# Editing a nanobody against a PqqD family protein

The target is a PqqD family protein from Candidatus Portnoybacteria. The site is a largely helical surface, with hydrophobic side chains in the middle and charged ones around them.

Target: MEKLNSIYRKNPTVVTKKIGDRIIIVPTQQQTNDFESVFSLNDMAAGIWVMIDGQTPLSTIKERIFQTFDVAPKQAHKDLTDFVLRLKGLNMILLC

Starting nanobody: EVQLVESGGGLVQAGGSLRLSCVASGITVEDSMIAWYRQPPGNERDWVATIFRSSRRYADSVKGRFTVSRDNAKNTLYLQMNSLEPEDTATYYCWDYQNKIWGQGTLVTVSS

The predicted pose of the binder on its target:
């Protein structure tokens, strides 16, 4: 599991799109066999995604989740770490 | 260029109400995570409220008295402040978390 002092940036090979009220992440051309490379975000995931900027450690992002969404601090920690792990596995963020 | 401009501050008696505006340019407030902060005279900036999509959160000191809202067509955020107390006296700022940009602030003075 990643340390809370880690800083991530978005992979420049993906873009963020809004379609209606949905926020999605779309790879730009990195996979030859993937015809549905979109990743749809709920509100909390969208908030985390907004804060991944190459300058903000995960600990600060966690505090901002608590100040933005009605979640308990322990649940905010779990939601953040689970989502970061998933984004890493999908190569959507890069460790700085 | 991203810019946030606060307005609506002024002098109000305790128990009164004010509505502050934060007009944004260079971003779309509908898609942004933006907070209101306030800086009492001689003190550090304190978090007041955050709005992001359907989520709204408030500091305990203002909960039940302040309401944050958004008008997407005008690209504007509002802070409705009711039941104002002298302790609410501060310069109020918008903060955009993604671009790390403050507005210039608007002064609210609550007299007893």
């Amino acid at each position: 599991m990643e340390k809370l002092n880690s800083i991530y940036r978005k992979n420049p090979t993906v873009v963020t799109k809004k379609i209606g009220d949905r926020i999605i992440i779309v790879p730009t051309q990195q996979q030859t066999n993937d015809f549905e490379s979109v990743f749809s975000l709920n509100d909390m995931a969208a908030g985390i995604w907004v804060m991944i900027d190459g300058q903000t450690p995960l600990s600060t992002i966690k505090e901002r989740i608590f100040q933005t969404f009605d979640v308990a601090p322990k649940q905010a920690h779990k939601d953040l770490t689970d989502f970061v792990l998933r984004l890493k596995g999908l190569n959507m963020i890069l460790l700085c | 260029e991203v810019q946030l401009v606060e307005s609506g501050g002024g002098l109000v008696q305790a128990g009164g109400s004010l509505r502050l505006s934060c007009v944004a340019s260079g971003i779309t407030v509908e898609d942004s995570m933006i907070a209101w902060y306030r800086q009492p005279p001689g003190n550090e900036r304190d978090w007041v409220a955050t709005i992001f999509r359907s989520s709204r959160r408030y500091a305990d000191s203002v909960k039940g008295r302040f309401t944050v809202s958004r008008d997407n067509a005008k690209n504007t955020l509002y802070l409705q402040m009711n039941s104002l107390e002298p302790e609410d006296t501060a310069t109020y700022y918008c903060w955009d978390y993604q671009n790390k940009i403050w507005g210039q602030g608007t002064l609210v003075t609550v007299s007893s």

All structures and binding effects here come from computation, not experiment. Numbering is sequential along each chain, not an antibody scheme. Each variant is made from the best binder so far, called the template.

## R53H, S54K and W95Q

In the binder's CDR2 loop, Arg53 and Ser54 both bond to target Asp43, while CDR3's Trp95 grazes target Arg64. This variant gains predicted affinity and becomes the template. His53 hydrogen-bonds to Asp43, Lys54 forms a salt bridge with target Asp21, and Gln95 makes no lasting contact. Pairing with both acids may help, though no edit is isolated.

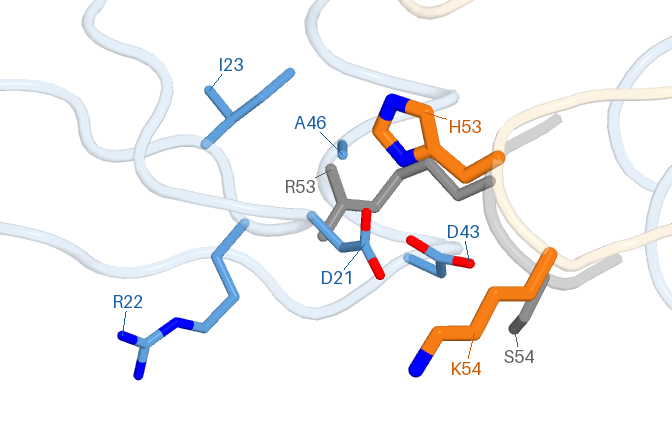
R53H and S54K near target Asp21 and Asp43, with old side chains gray, new ones orange and target residues blue. Throughout, dashed lines are the polar contacts of just the one model drawn; some don't hold up in repeat predictions, and the text doesn't count them.

## S55E and Y97F

Binder Ser55 rests on target Phe69, and binder Tyr97 hydrogen-bonds to target Gln67. These edits are predicted to disfavor binding. Glu55 brings negative charge near target Asp43, and Phe97, lacking a hydroxyl, loses the bond. Either could be responsible.

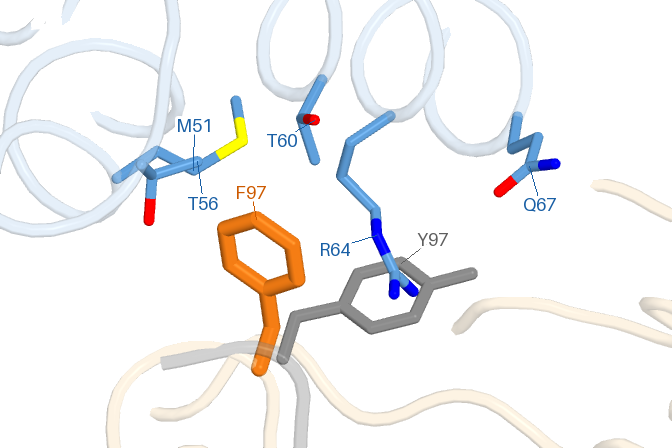
Y97F beside target Met51, Arg64 and Gln67.

## F52Y and Y97F

Binder Phe52 nestles among target Ala46, Gly47, Val50, Thr68 and Phe69, while binder Tyr97 meets target Met51, Arg64 and Gln67. With these edits, the modelled hold loosens. Tyr52 leaves Ala46, Gly47 and Val50, perhaps because its hydroxyl suits that nonpolar patch poorly, and Phe97 keeps only Arg64.

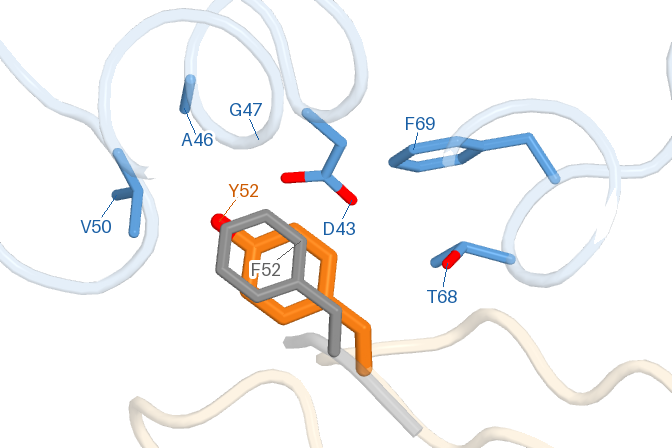
F52Y among target Asp43, Ala46, Val50 and Phe69.

## E30I and R56F

Glu30, in CDR1, forms a salt bridge with target Lys18, and binder Arg56 only brushes target Thr68. The variant roughly keeps its predicted affinity, and the template stays. Ile30 gives up the bridge, suggesting it is dispensable, while Phe56 remains peripheral.

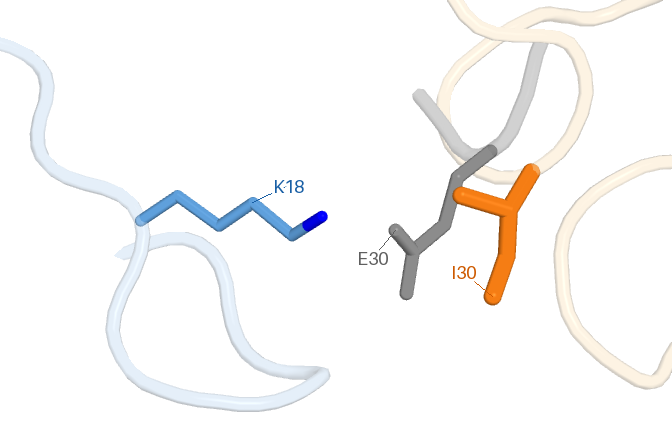
E30I near target Lys18.

## M33L and S55K

The binder's Met33 lies against target Gly47 and Met51, and its Ser55 against target Phe69. The edits strongly disfavor predicted binding. No reliable complex emerges, so it is only a guess that branched leucine or long lysine fits badly.

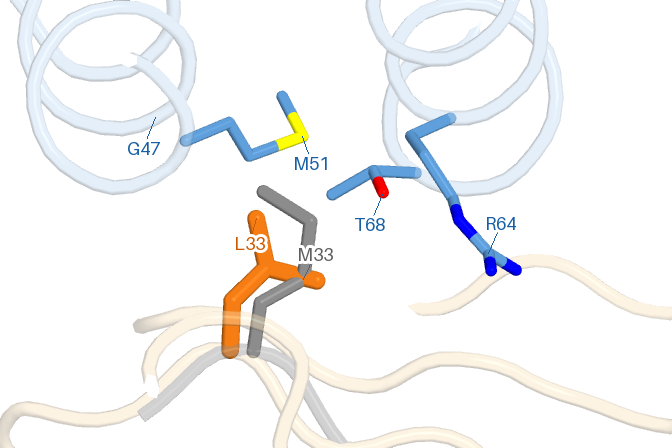
M33L beside target Gly47 and Met51.

## R57K and Q98V

Binder Arg57 runs along target residues 66 to 69, bonding to the Phe66 backbone, and binder Gln98 touches target Val50. The computed hold tightens, making this the template. Lys57 adds a hydrogen bond to the target's Phe69 backbone, and Val98 gives Val50 a hydrophobic partner. Both plausibly contribute.

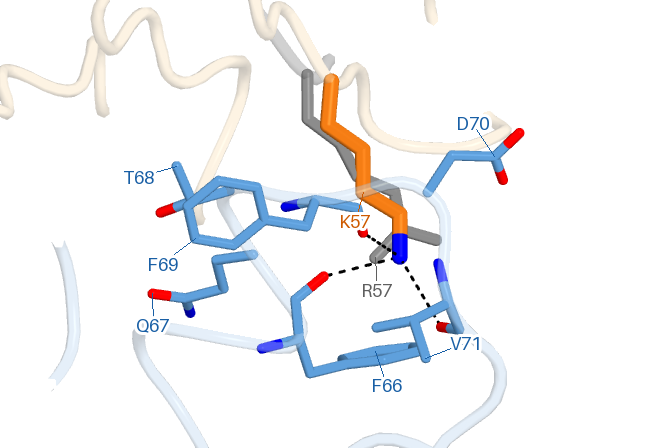
R57K along target Phe66 through Val71.

## M33I, K57R and K100A

Binder Met33 touches target Gly47, Met51 and Thr68. The binder's Lys57 bonds to the target backbone, and its Lys100 to target Asp53 and Thr56. This variant loses much of its predicted affinity. Ile33 still packs and Arg57 gains a salt bridge with target Asp70, but Ala100 loses both partners. That loss is a likely cause, though isoleucine's shape may also matter.

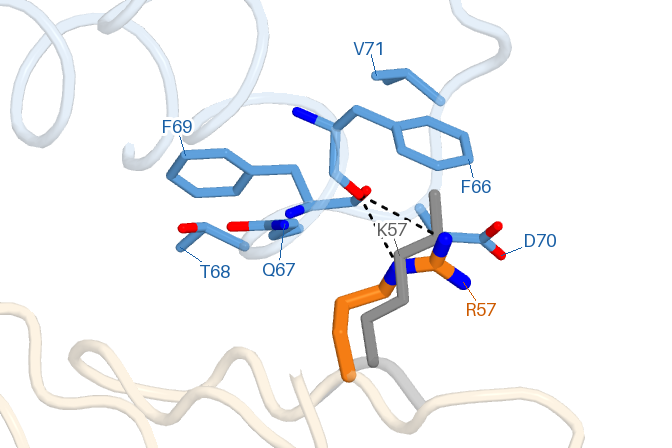
K57R near target Phe66, Phe69 and Asp70.

## T50R and F52V

Binder Thr50 hydrogen-bonds to the backbone of target Gln67, and binder Phe52 covers target Ala46 and Gly47. Together the edits weigh heavily against modelled binding, leaving the nanobody's placement uncertain. Arginine may crowd a close contact, while valine may underfill the ring's space.

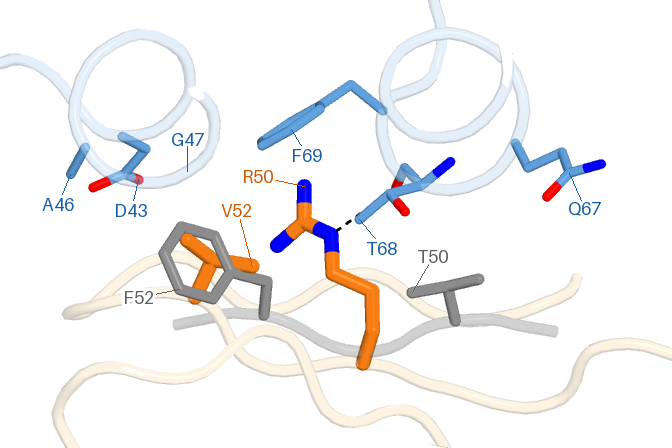
F52V and T50R near target Ala46, Gln67 and Thr68.

## D31Q, K57S and K100Y

The binder's Asp31 and Lys100 pair with target Lys18 and Asp53 respectively, and its Lys57 bonds to the target backbone. The predicted hold loosens sharply. There is no trustworthy structure, but removing three charged contact residues at once probably costs too much.

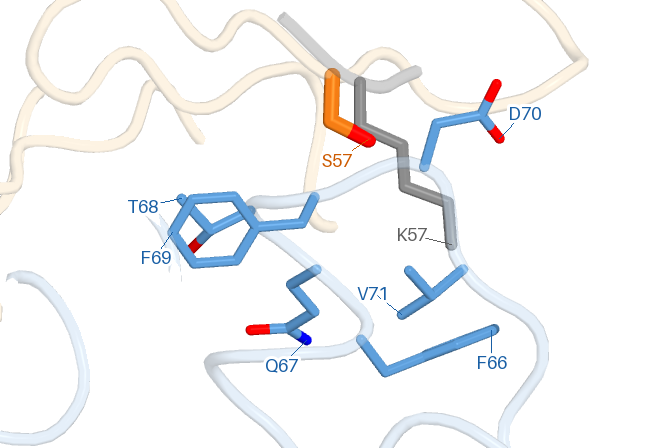
K57S alongside target Phe66 through Val71.

## T50E and H53G

Binder Thr50 sits against target Gln67 and Thr68, and binder His53 bonds to target Asp43. The variant's computed affinity falls steeply, with no settled binding geometry. Glutamate cannot normally donate a hydrogen bond as threonine does, and glycine has no side chain to offer Asp43, so both are suspects.

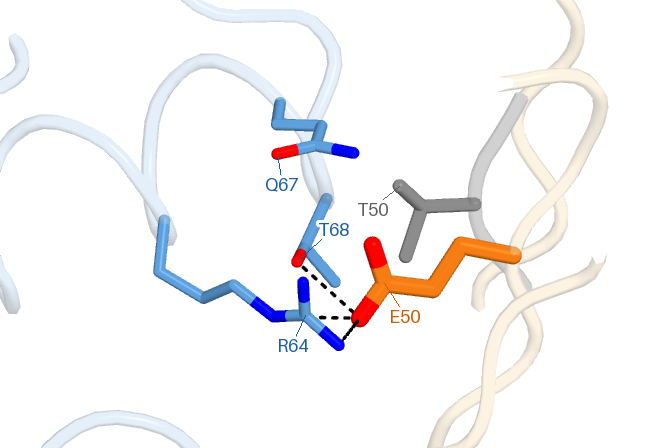
T50E near target Arg64, Gln67 and Thr68.

## K57F and Y97K

Binder Lys57 bonds to the backbone of target Phe66 and Phe69, while binder Tyr97 leans on target Arg64. These edits are expected to disfavor binding strongly. The contacts are unresolved, but phenylalanine cannot make those bonds, and Lys97 might repel Arg64.

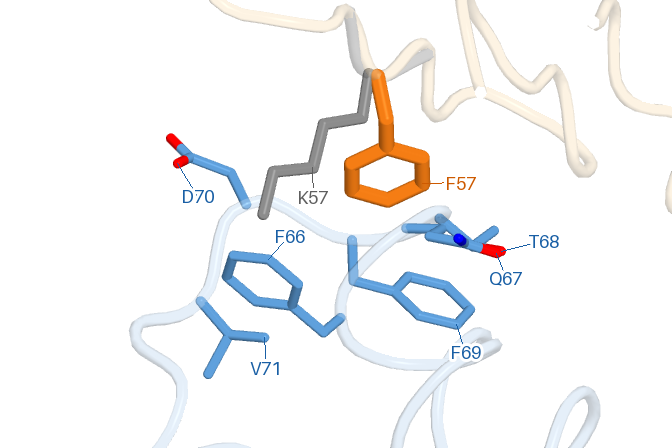
K57F laid onto the template's pose, beside target Phe66 and Phe69.

## F52V, R56N and Y97D

The binder's Phe52 covers the nonpolar patch, its Arg56 skims target Thr68, and its Tyr97 meets target Arg64 and Gln67. The modelled hold becomes far looser, and no dependable arrangement appears. Stripping two aromatic rings from the interface is a plausible explanation.

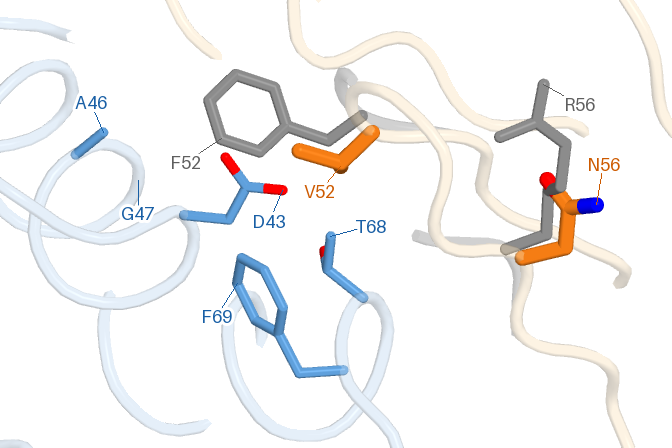
F52V and R56N laid onto the template's pose, near target Ala46, Thr68 and Phe69.

## D31E and T50Q

Binder Asp31 pairs with target Lys18, and binder Thr50 bonds to target Gln67. This variant suffers a large predicted loss of affinity and has no convincing bound structure. Both edits stay polar but lengthen the side chain, so reach may matter at one position or both.

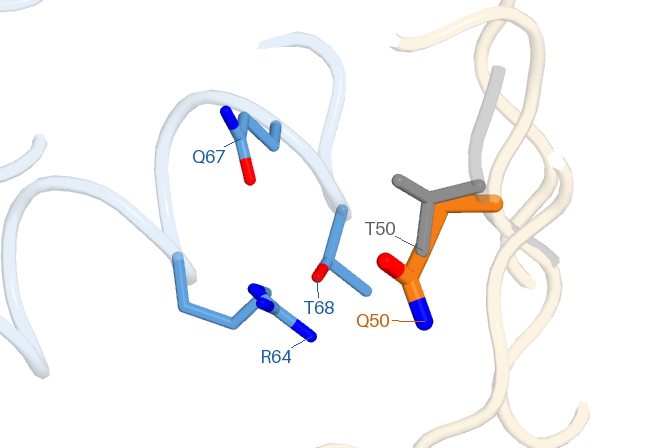
T50Q near target Arg64, Gln67 and Thr68.

## S55V and R56Y

Binder Ser55 touches target Phe69, and binder Arg56 hardly reaches target Thr68. The pair of edits disfavors computed binding. Tyr56 stays marginal, while Val55 meets target Asp43 and binder His53 stops packing there. A greasy group may disturb that polar corner.

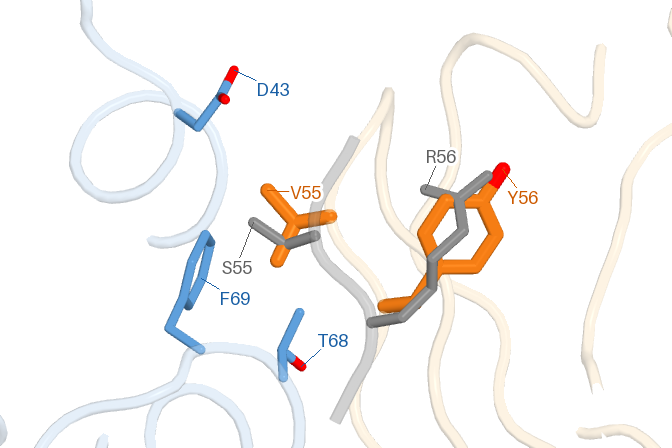
S55V and R56Y near target Asp43, Thr68 and Phe69.

## F52L and S55G

Binder Phe52 and Ser55 both contact target Phe69. With these edits, the predicted hold weakens greatly, and the complex is too uncertain to read. Leucine may be a poor substitute for a flat ring, and glycine may make CDR2 too flexible.

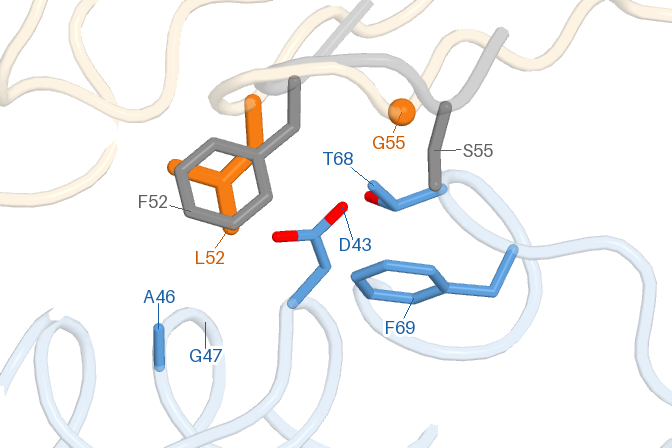
F52L and S55G near target Ala46, Gly47 and Phe69.

## T50S and R56Y

Binder Thr50 bonds to the target's Gln67 backbone and touches its Thr68, which binder Arg56 just grazes. The variant gains predicted affinity and becomes the template. Ser50 keeps both contacts, Tyr56 forms a backbone-to-backbone hydrogen bond with Thr68, and binder Lys57 loses its bond to target Phe69. R56Y made no such backbone bond alongside S55V, so the smaller serine may let CDR2 settle closer.

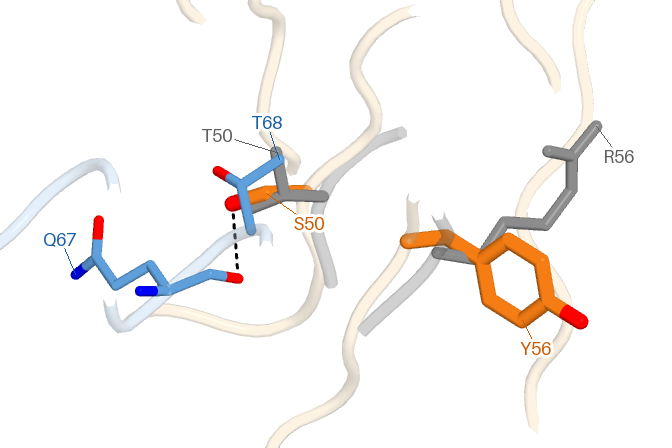
T50S and R56Y beside target Gln67 and Thr68.

## What the target wants

The best design carries T50S, R53H, S54K, R56Y, R57K, W95Q and Q98V, and is predicted to bind far better than the start.

Final nanobody: EVQLVESGGGLVQAGGSLRLSCVASGITVEDSMIAWYRQPPGNERDWVASIFHKSYKYADSVKGRFTVSRDNAKNTLYLQMNSLEPEDTATYYCQDYVNKIWGQGTLVTVSS

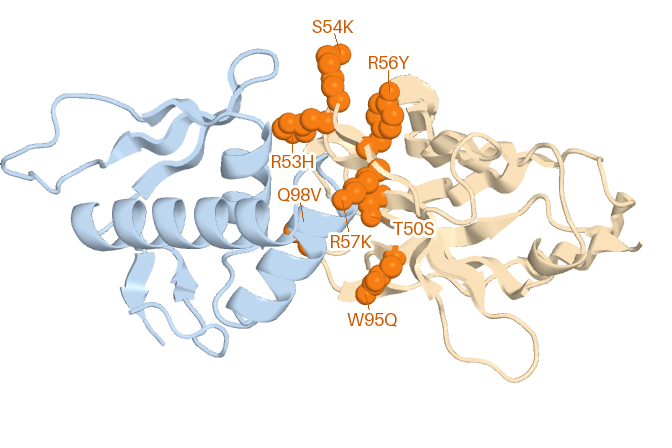
The final complex, with the target pale blue, the binder pale orange and changed side chains as orange spheres.

The predictions favor a CDR2 fitted closely against target residues 66 to 69. On the binder, that means a small hydroxyl side chain at 50, phenylalanine at 52, serine at 55, a backbone bond from 56 and lysine at 57, with His53 bonding to target Asp43.

Around this core, binder Met33, Tyr97 and Val98 supply packing, while binder Asp31 and Lys100 meet opposite charges. Binder Glu30 seems optional, and the salt bridge from Lys54 does not persist in the final model.

The predictions argue against long side chains at binder position 50, replacing Phe52, Ser55 or Tyr97, branching at 33, and removing the charge at 100. Because every edit came with others, these preferences are inferences from combinations.